# Designing a minibinder for a bacterial response regulator

The target is a bacterial DNA-binding response regulator, possibly one domain of it.

Target sequence: MEKKKILVVEDTPELVYQYKIRLNAAGFEVHTAADGNKGLEMARSIYPDLILLDLMLPEVDGYRICRFIKFDKEFEHIPIIIVTARSLESDTELAMEAGADAYYVKPVNWQELLINMNDLISANERNTTKKQAESNKQG

Starting binder: SRKLRRIRQIVRIYRRVKRRAERRYEREVREYAGELDGEEMRELKDRYQRDMRRIERFKLRLIRRVLSQ

Predicted starting complex, target first:
Amino acid sequence: MEKKKILVVEDTPELVYQYKIRLNAAGFEVHTAADGNKGLEMARSIYPDLILLDLMLPEVDGYRICRFIKFDKEFEHIPIIIVTARSLESDTELAMEAGADAYYVKPVNWQELLINMNDLISANERNTTKKQAESNKQG
Amino acid sequence: SRKLRRIRQIVRIYRRVKRRAERRYEREVREYAGELDGEEMRELKDRYQRDMRRIERFKLRLIRRVLSQ
């Protein structure tokens, strides 16, 4: 019965407000960070079930944040969805290469986003169970 | 059609990213040959295989979205 935790890394207050309203209504526990460094700190402290990450953050390359999370073995399983206004073909390629699990161009289709969020969270739960079983084997 | 062009574009991106990941893995194996033990080499391979699955699923999610519009 515990709500899934979503970390939203987004610096635009109006968009943060929309995320909070829609994701809370969908039954998620929403946490927000206005810059990439805060986002990294919060990812480690709250252990979110999924991260929504904007690329257009002040002073920090969003792809770098994605790679830092995916490079760390303790957090690499956390799904990352990039949600951004950038719509170039090269941005899709960079997102895929940086370790992101999905990519959305603003404005967001909320129903599609929610479906993908649930799919990724469910897949992560299966991977976590498999990892625990393999660790127990090492007895 | 516009959907078909989008799907072809997605597949091209997938192939480029996949090829670069393969080349990075091959370079890492060569560069670290003799420096990493067998367990460390297995971890390198496991990470590479996880990346390949993630990239494929990323591609499939994009294609599914194009087809659903």

All structures and outcomes here are computed, so every statement about binding is a prediction from a modelled interface, not a measurement.

## The acidic patch and the neighbouring strand

The first design makes R16E and R61K in the starting binder, our initial reference. Binder R16 forms salt bridges with target E89 and E93, while R61 touches L120 (residues numbered 70 or above are always the target's). The pair is predicted to be strongly deleterious. No reliable complex emerges, plausibly because E16 faces acidic residues, though K61 may contribute.

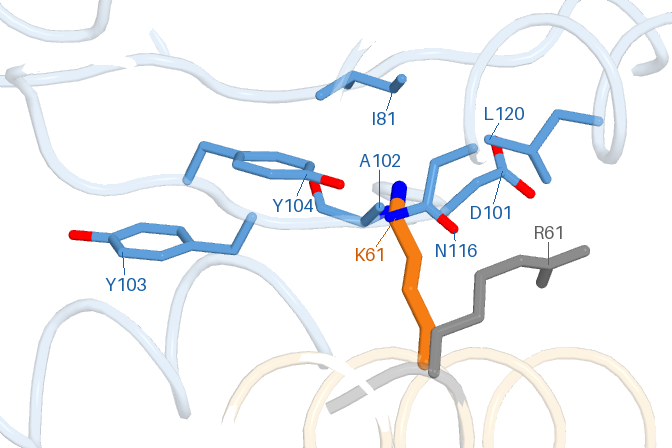
R61K laid onto the reference pose near target D101, A102 and L120, with the old side chain gray, the new one orange and target residues blue. Here and below, any dashes link polar atoms that lie close in one sampled model; some don't hold up in repeat predictions, and the text doesn't count them.

Next come R16Y, E43Y, R61V and Q69E. Besides the two arginines, these replace E43, which pairs with K73, and Q69, which has no regular partner. The design ranks far worse. Its placement is uncertain, and lost charge pairing is one possible cause.

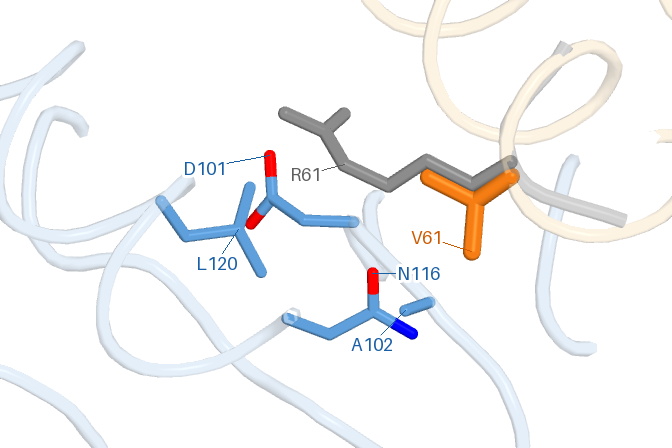
R61V laid onto the reference pose near target D101, A102 and L120.

V17M, R20Y, R24T and F58Q alter both binder helices. V17, R20 and R24 meet the target helix around E93 and E97, while F58 lies against A95, M96 and A100 through Y103. The set is predicted to be very damaging. Docking becomes unreliable, perhaps because salt bridges and aromatic packing go together.

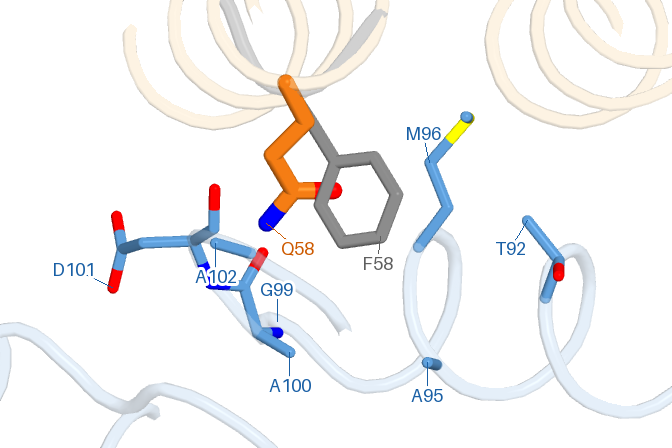
F58Q laid onto the reference pose near target A95, M96 and A102.

## Around E97 and D101

D51F replaces a helix 2 aspartate that has no lasting contact with the target. It ranks far better and becomes the reference. F51 rests against E97, so the likely benefit is added packing plus the removal of a negative charge near an acidic surface.

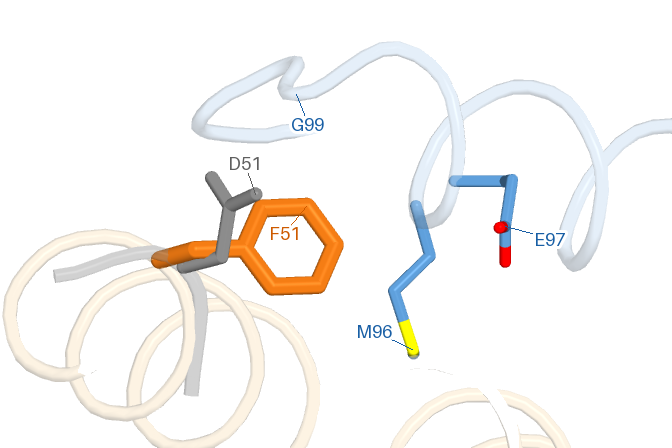
D51F beside target M96, E97 and G99.

In this reference, R54 bridges to D101 and touches G99 and the similarly charged K70, while R65 contacts Y104 and pairs with E112. Making R54A and R65Q together is far inferior by the score. The model finds no dependable arrangement, and the pair alone cannot show which change matters.

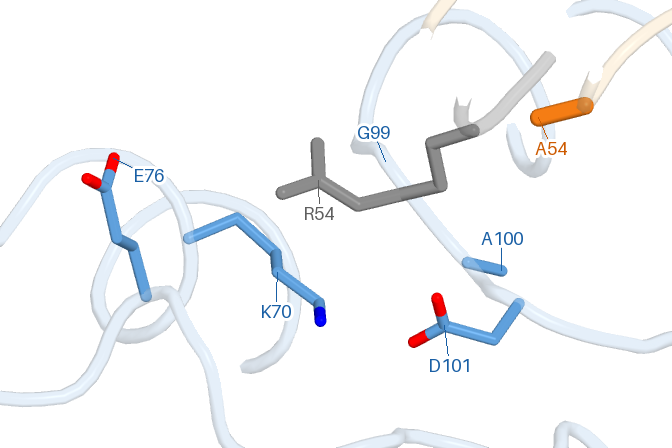
R54A near target K70, G99 and D101.

R20Y and L62T replace an arginine that bridges E93 and E97 and a leucine that grazes T92 and Y103. The predicted effect is strongly deleterious. Neither new residue keeps a regular contact, suggesting a loss of charge pairing, hydrophobic packing or both.

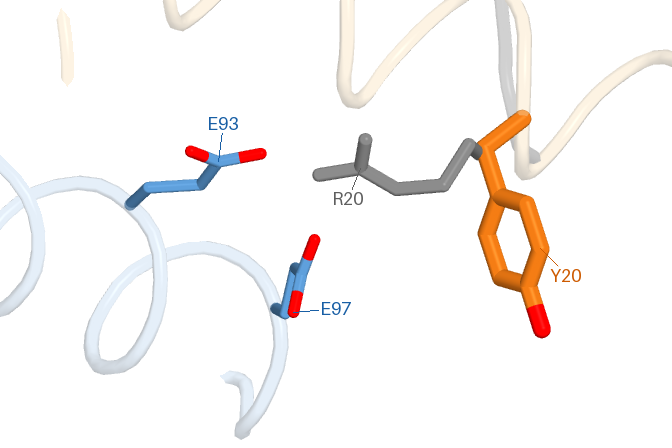
R20Y near target E93 and E97.

## Helix 1 and the surface from M96 to Y104

K18A changes a helix 1 lysine with no consistent target partner. The design ranks far worse. A18 has no partner either, and the binder shifts position, but the contacts do not explain why.

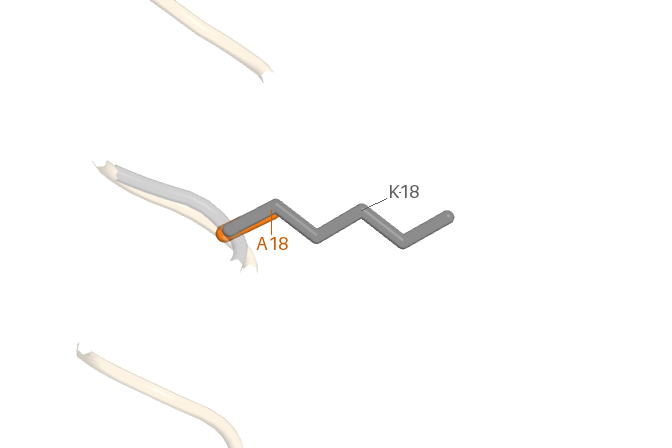
K18A with the old binder laid onto the new pose and no target residue close enough to draw.

The next design combines I13F, Y14F, E39D and R54Y. I13 sits against E89, T92, E93 and M96, Y14 touches M96, R54 pairs with D101, and E39 has no regular contact. It is far inferior by the score. With no trustworthy complex, crowding from the new rings and loss of the R54 charge remain guesses.

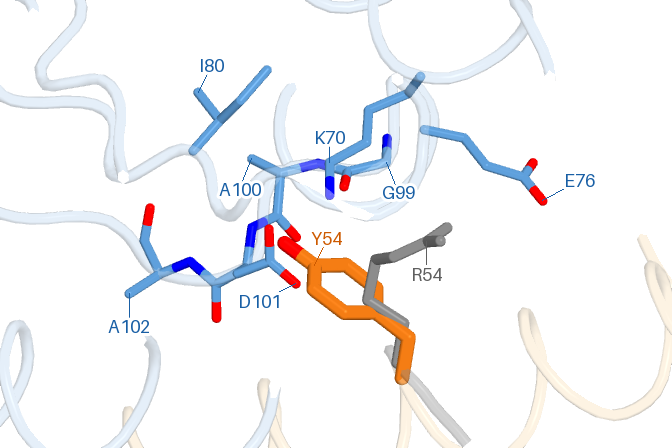
R54Y laid onto the reference pose near target K70, G99 and D101.

R12T, Y14F, R61I and L62I follow. R12 brushes E89, Y14 meets M96, R61 touches L120 and hydrogen-bonds to the D101 backbone, and L62 grazes T92 and Y103. The combination is predicted to be very damaging. I61 reaches A102, and R54 and R57 gain contacts, but T12 loses touch, F14 and I62 make only faint contact, and R16 loses its E89 bridge. A looser fit of helix 1 may be responsible.

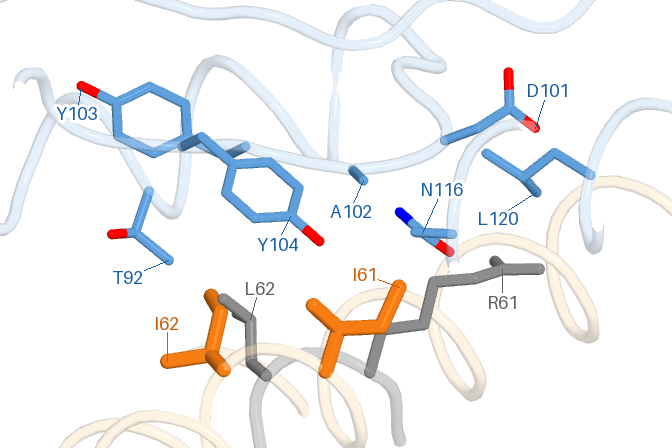
R61I and L62I near target T92, A102 and Y103.

R16N, R50Y, R54H and F58W replace the arginines that pair with E89/E93, E76 and D101, along with the phenylalanine nestled between M96 and Y103. This design ranks far worse. It has no convincing docked position, possibly through lost charge or the bulk of tryptophan.

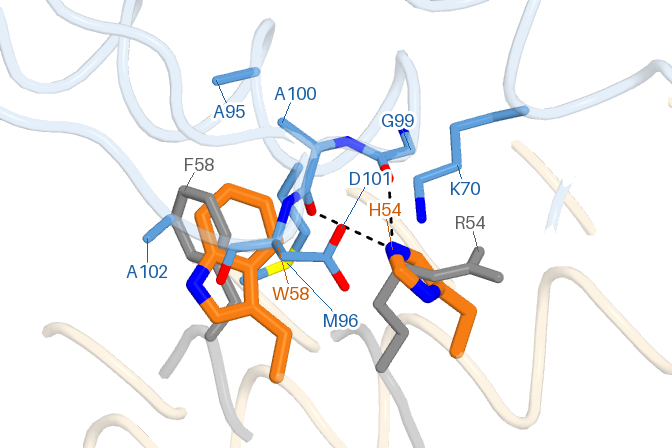
F58W and R54H near target K70, M96 and D101.

R61F alone gives up the arginine that contacts L120 and the D101 backbone. It is predicted to be neutral, so the reference stays. F61 lies along A102, Y103 and Y104, and E43 gains contact with K73. The new packing seems to offset the lost hydrogen bond.

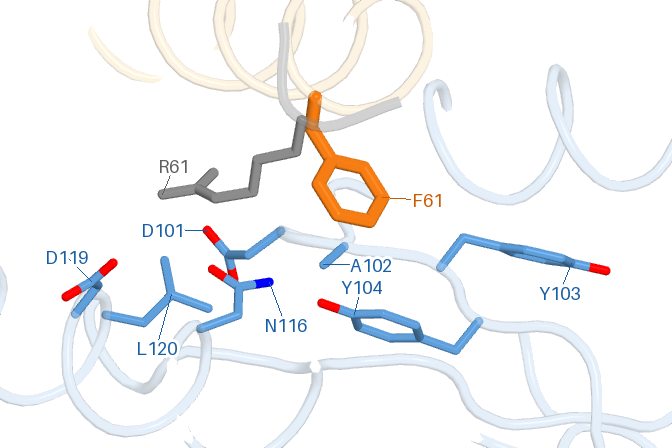
R61F beside target A102, Y103 and Y104.

Then come Q9N, Y14W, V17L and D46K. Q9 skims E89, Y14 and V17 contact M96, V17 also meets E97, and D46 has no regular partner. The prediction is strongly deleterious. The binder cannot be placed with confidence, and the larger side chains may crowd M96.

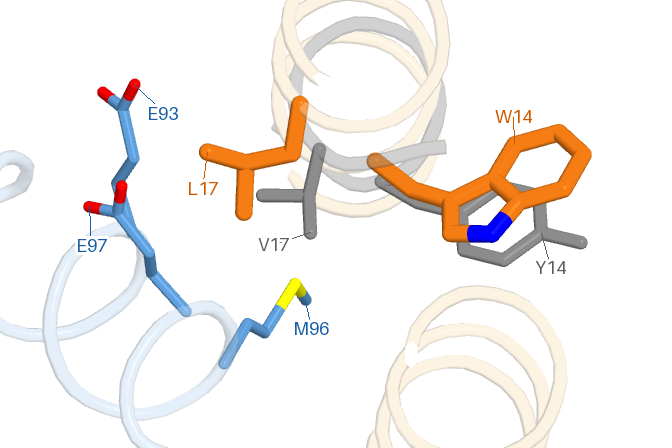
V17L and Y14W near target E93, M96 and E97.

Another design joins R12G, I13M, Y14H and R61F. The old helix 1 residues contact the surface from E89 to M96, with R12 only at its fringe, while R61 meets D101 and L120. The set is predicted to be beneficial, and all of it enters the reference. G12 has no regular contact, M13 touches T92 and E93, H14 keeps M96, and F61 again lines the strand. V17 gains E93 and L62 settles against T92. Since R61F alone is neutral, the gain probably involves the helix 1 changes, though none is isolated.

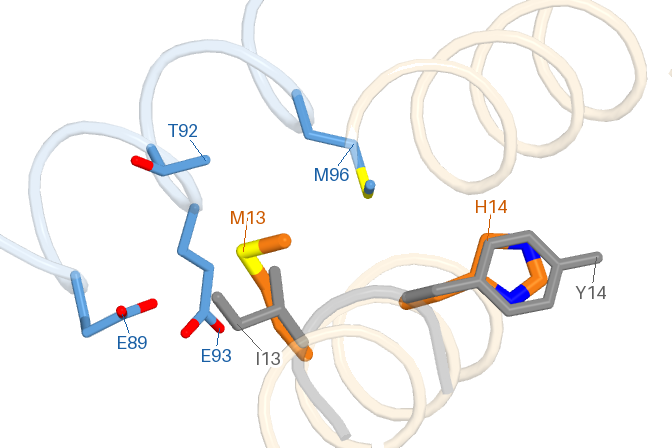
I13M and Y14H near target T92, E93 and M96.

## Around T92, Y103 and the helix glutamates

L62N puts a polar side chain where leucine now rests on T92. It is far inferior by the score. N62 only grazes Y103, and F61 trades Y103 for N116, although M13 regains M96. Threonine and isoleucine here also belong to poorer designs, so leucine's greasy surface and shape probably both matter.

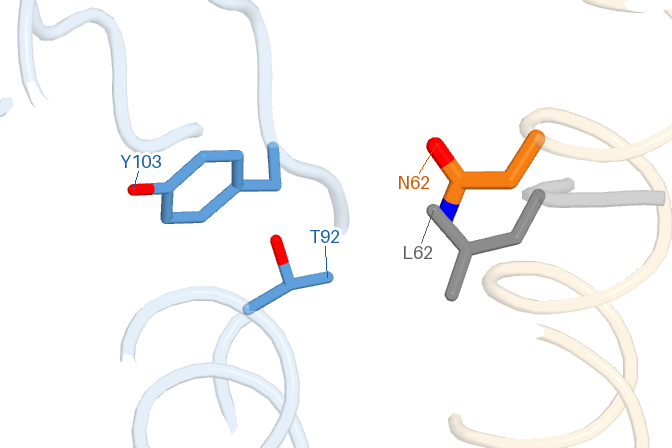
L62N near target T92 and Y103.

Q9R and R65Q change a glutamine that skims E89 and the arginine that contacts Y104 and E112. The pair ranks better and is carried forward. R9 lies against E89, Q65 hydrogen-bonds to the Y103 backbone, and M13 recovers M96. Either change could account for the gain. This also points to R54A as the likelier problem in the earlier pairing with R65Q, though the background differs.

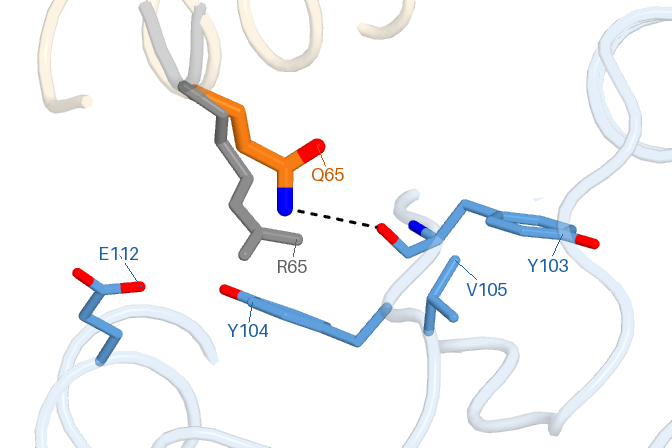
R65Q near target Y103, Y104 and E112.

R16M replaces the arginine that now bridges to E93. It is predicted to be deleterious, and the reference stays. M16 only brushes E93, and R9 loses E89. Every replacement tried at 16 removes the positive charge and appears in a poorer design, suggesting that this acidic patch needs it.

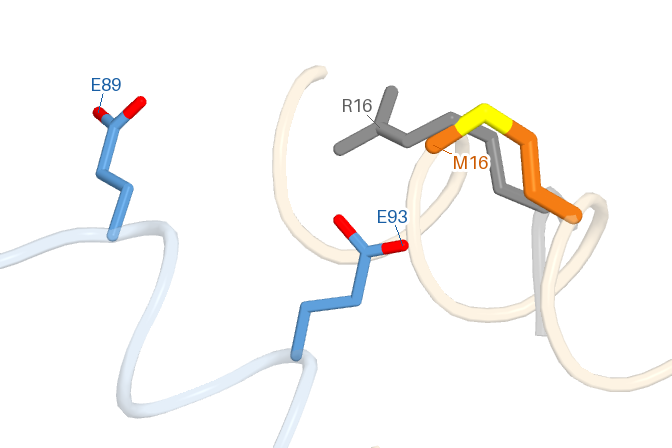
R16M near target E89 and E93.

## What the target wants

The best design carries Q9R, R12G, I13M, Y14H, D51F, R61F and R65Q. It ranks far better than the start, with a confidently predicted interface.

Final binder: SRKLRRIRRIVGMHRRVKRRAERRYEREVREYAGELDGEEMRELKDRYQRFMRRIERFKLFLIRQVLSQ

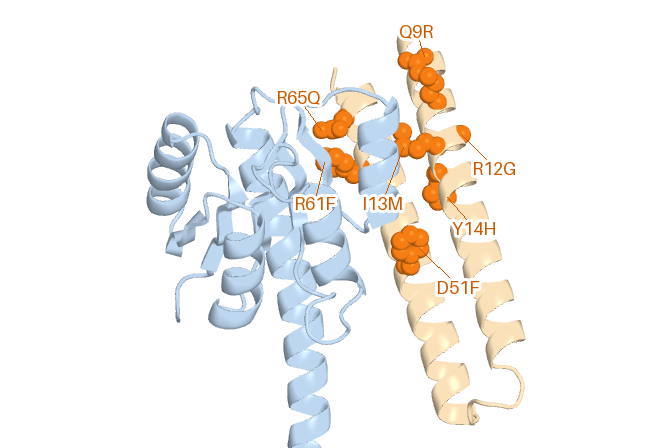
The final complex, with the target pale blue, the binder pale orange and side chains that differ from the start as orange spheres.

The predictions favor positive charge facing the target's glutamates: binder R16, R20 and R24 at E93 and E97, and R50 at E76. Only R16 is tested alone. R54 also looks worth keeping, although its D101 bridge is absent from the final model.

They also favor close packing around target T92 and M96, supplied by binder M13, H14, V17, I55, F58 and L62. The clearest single gain is phenylalanine at 51, which ends up against F71 and E97. Along the target strand, an aromatic at 61 is tolerated, and glutamine at 65 offers a backbone hydrogen bond.

The predictions argue against removing the charge at 16, making 62 polar or, less conclusively, enlarging the aromatics at 14 and 58. They also disfavor alanine at 18, a reminder that a residue without target contacts is not necessarily free to change.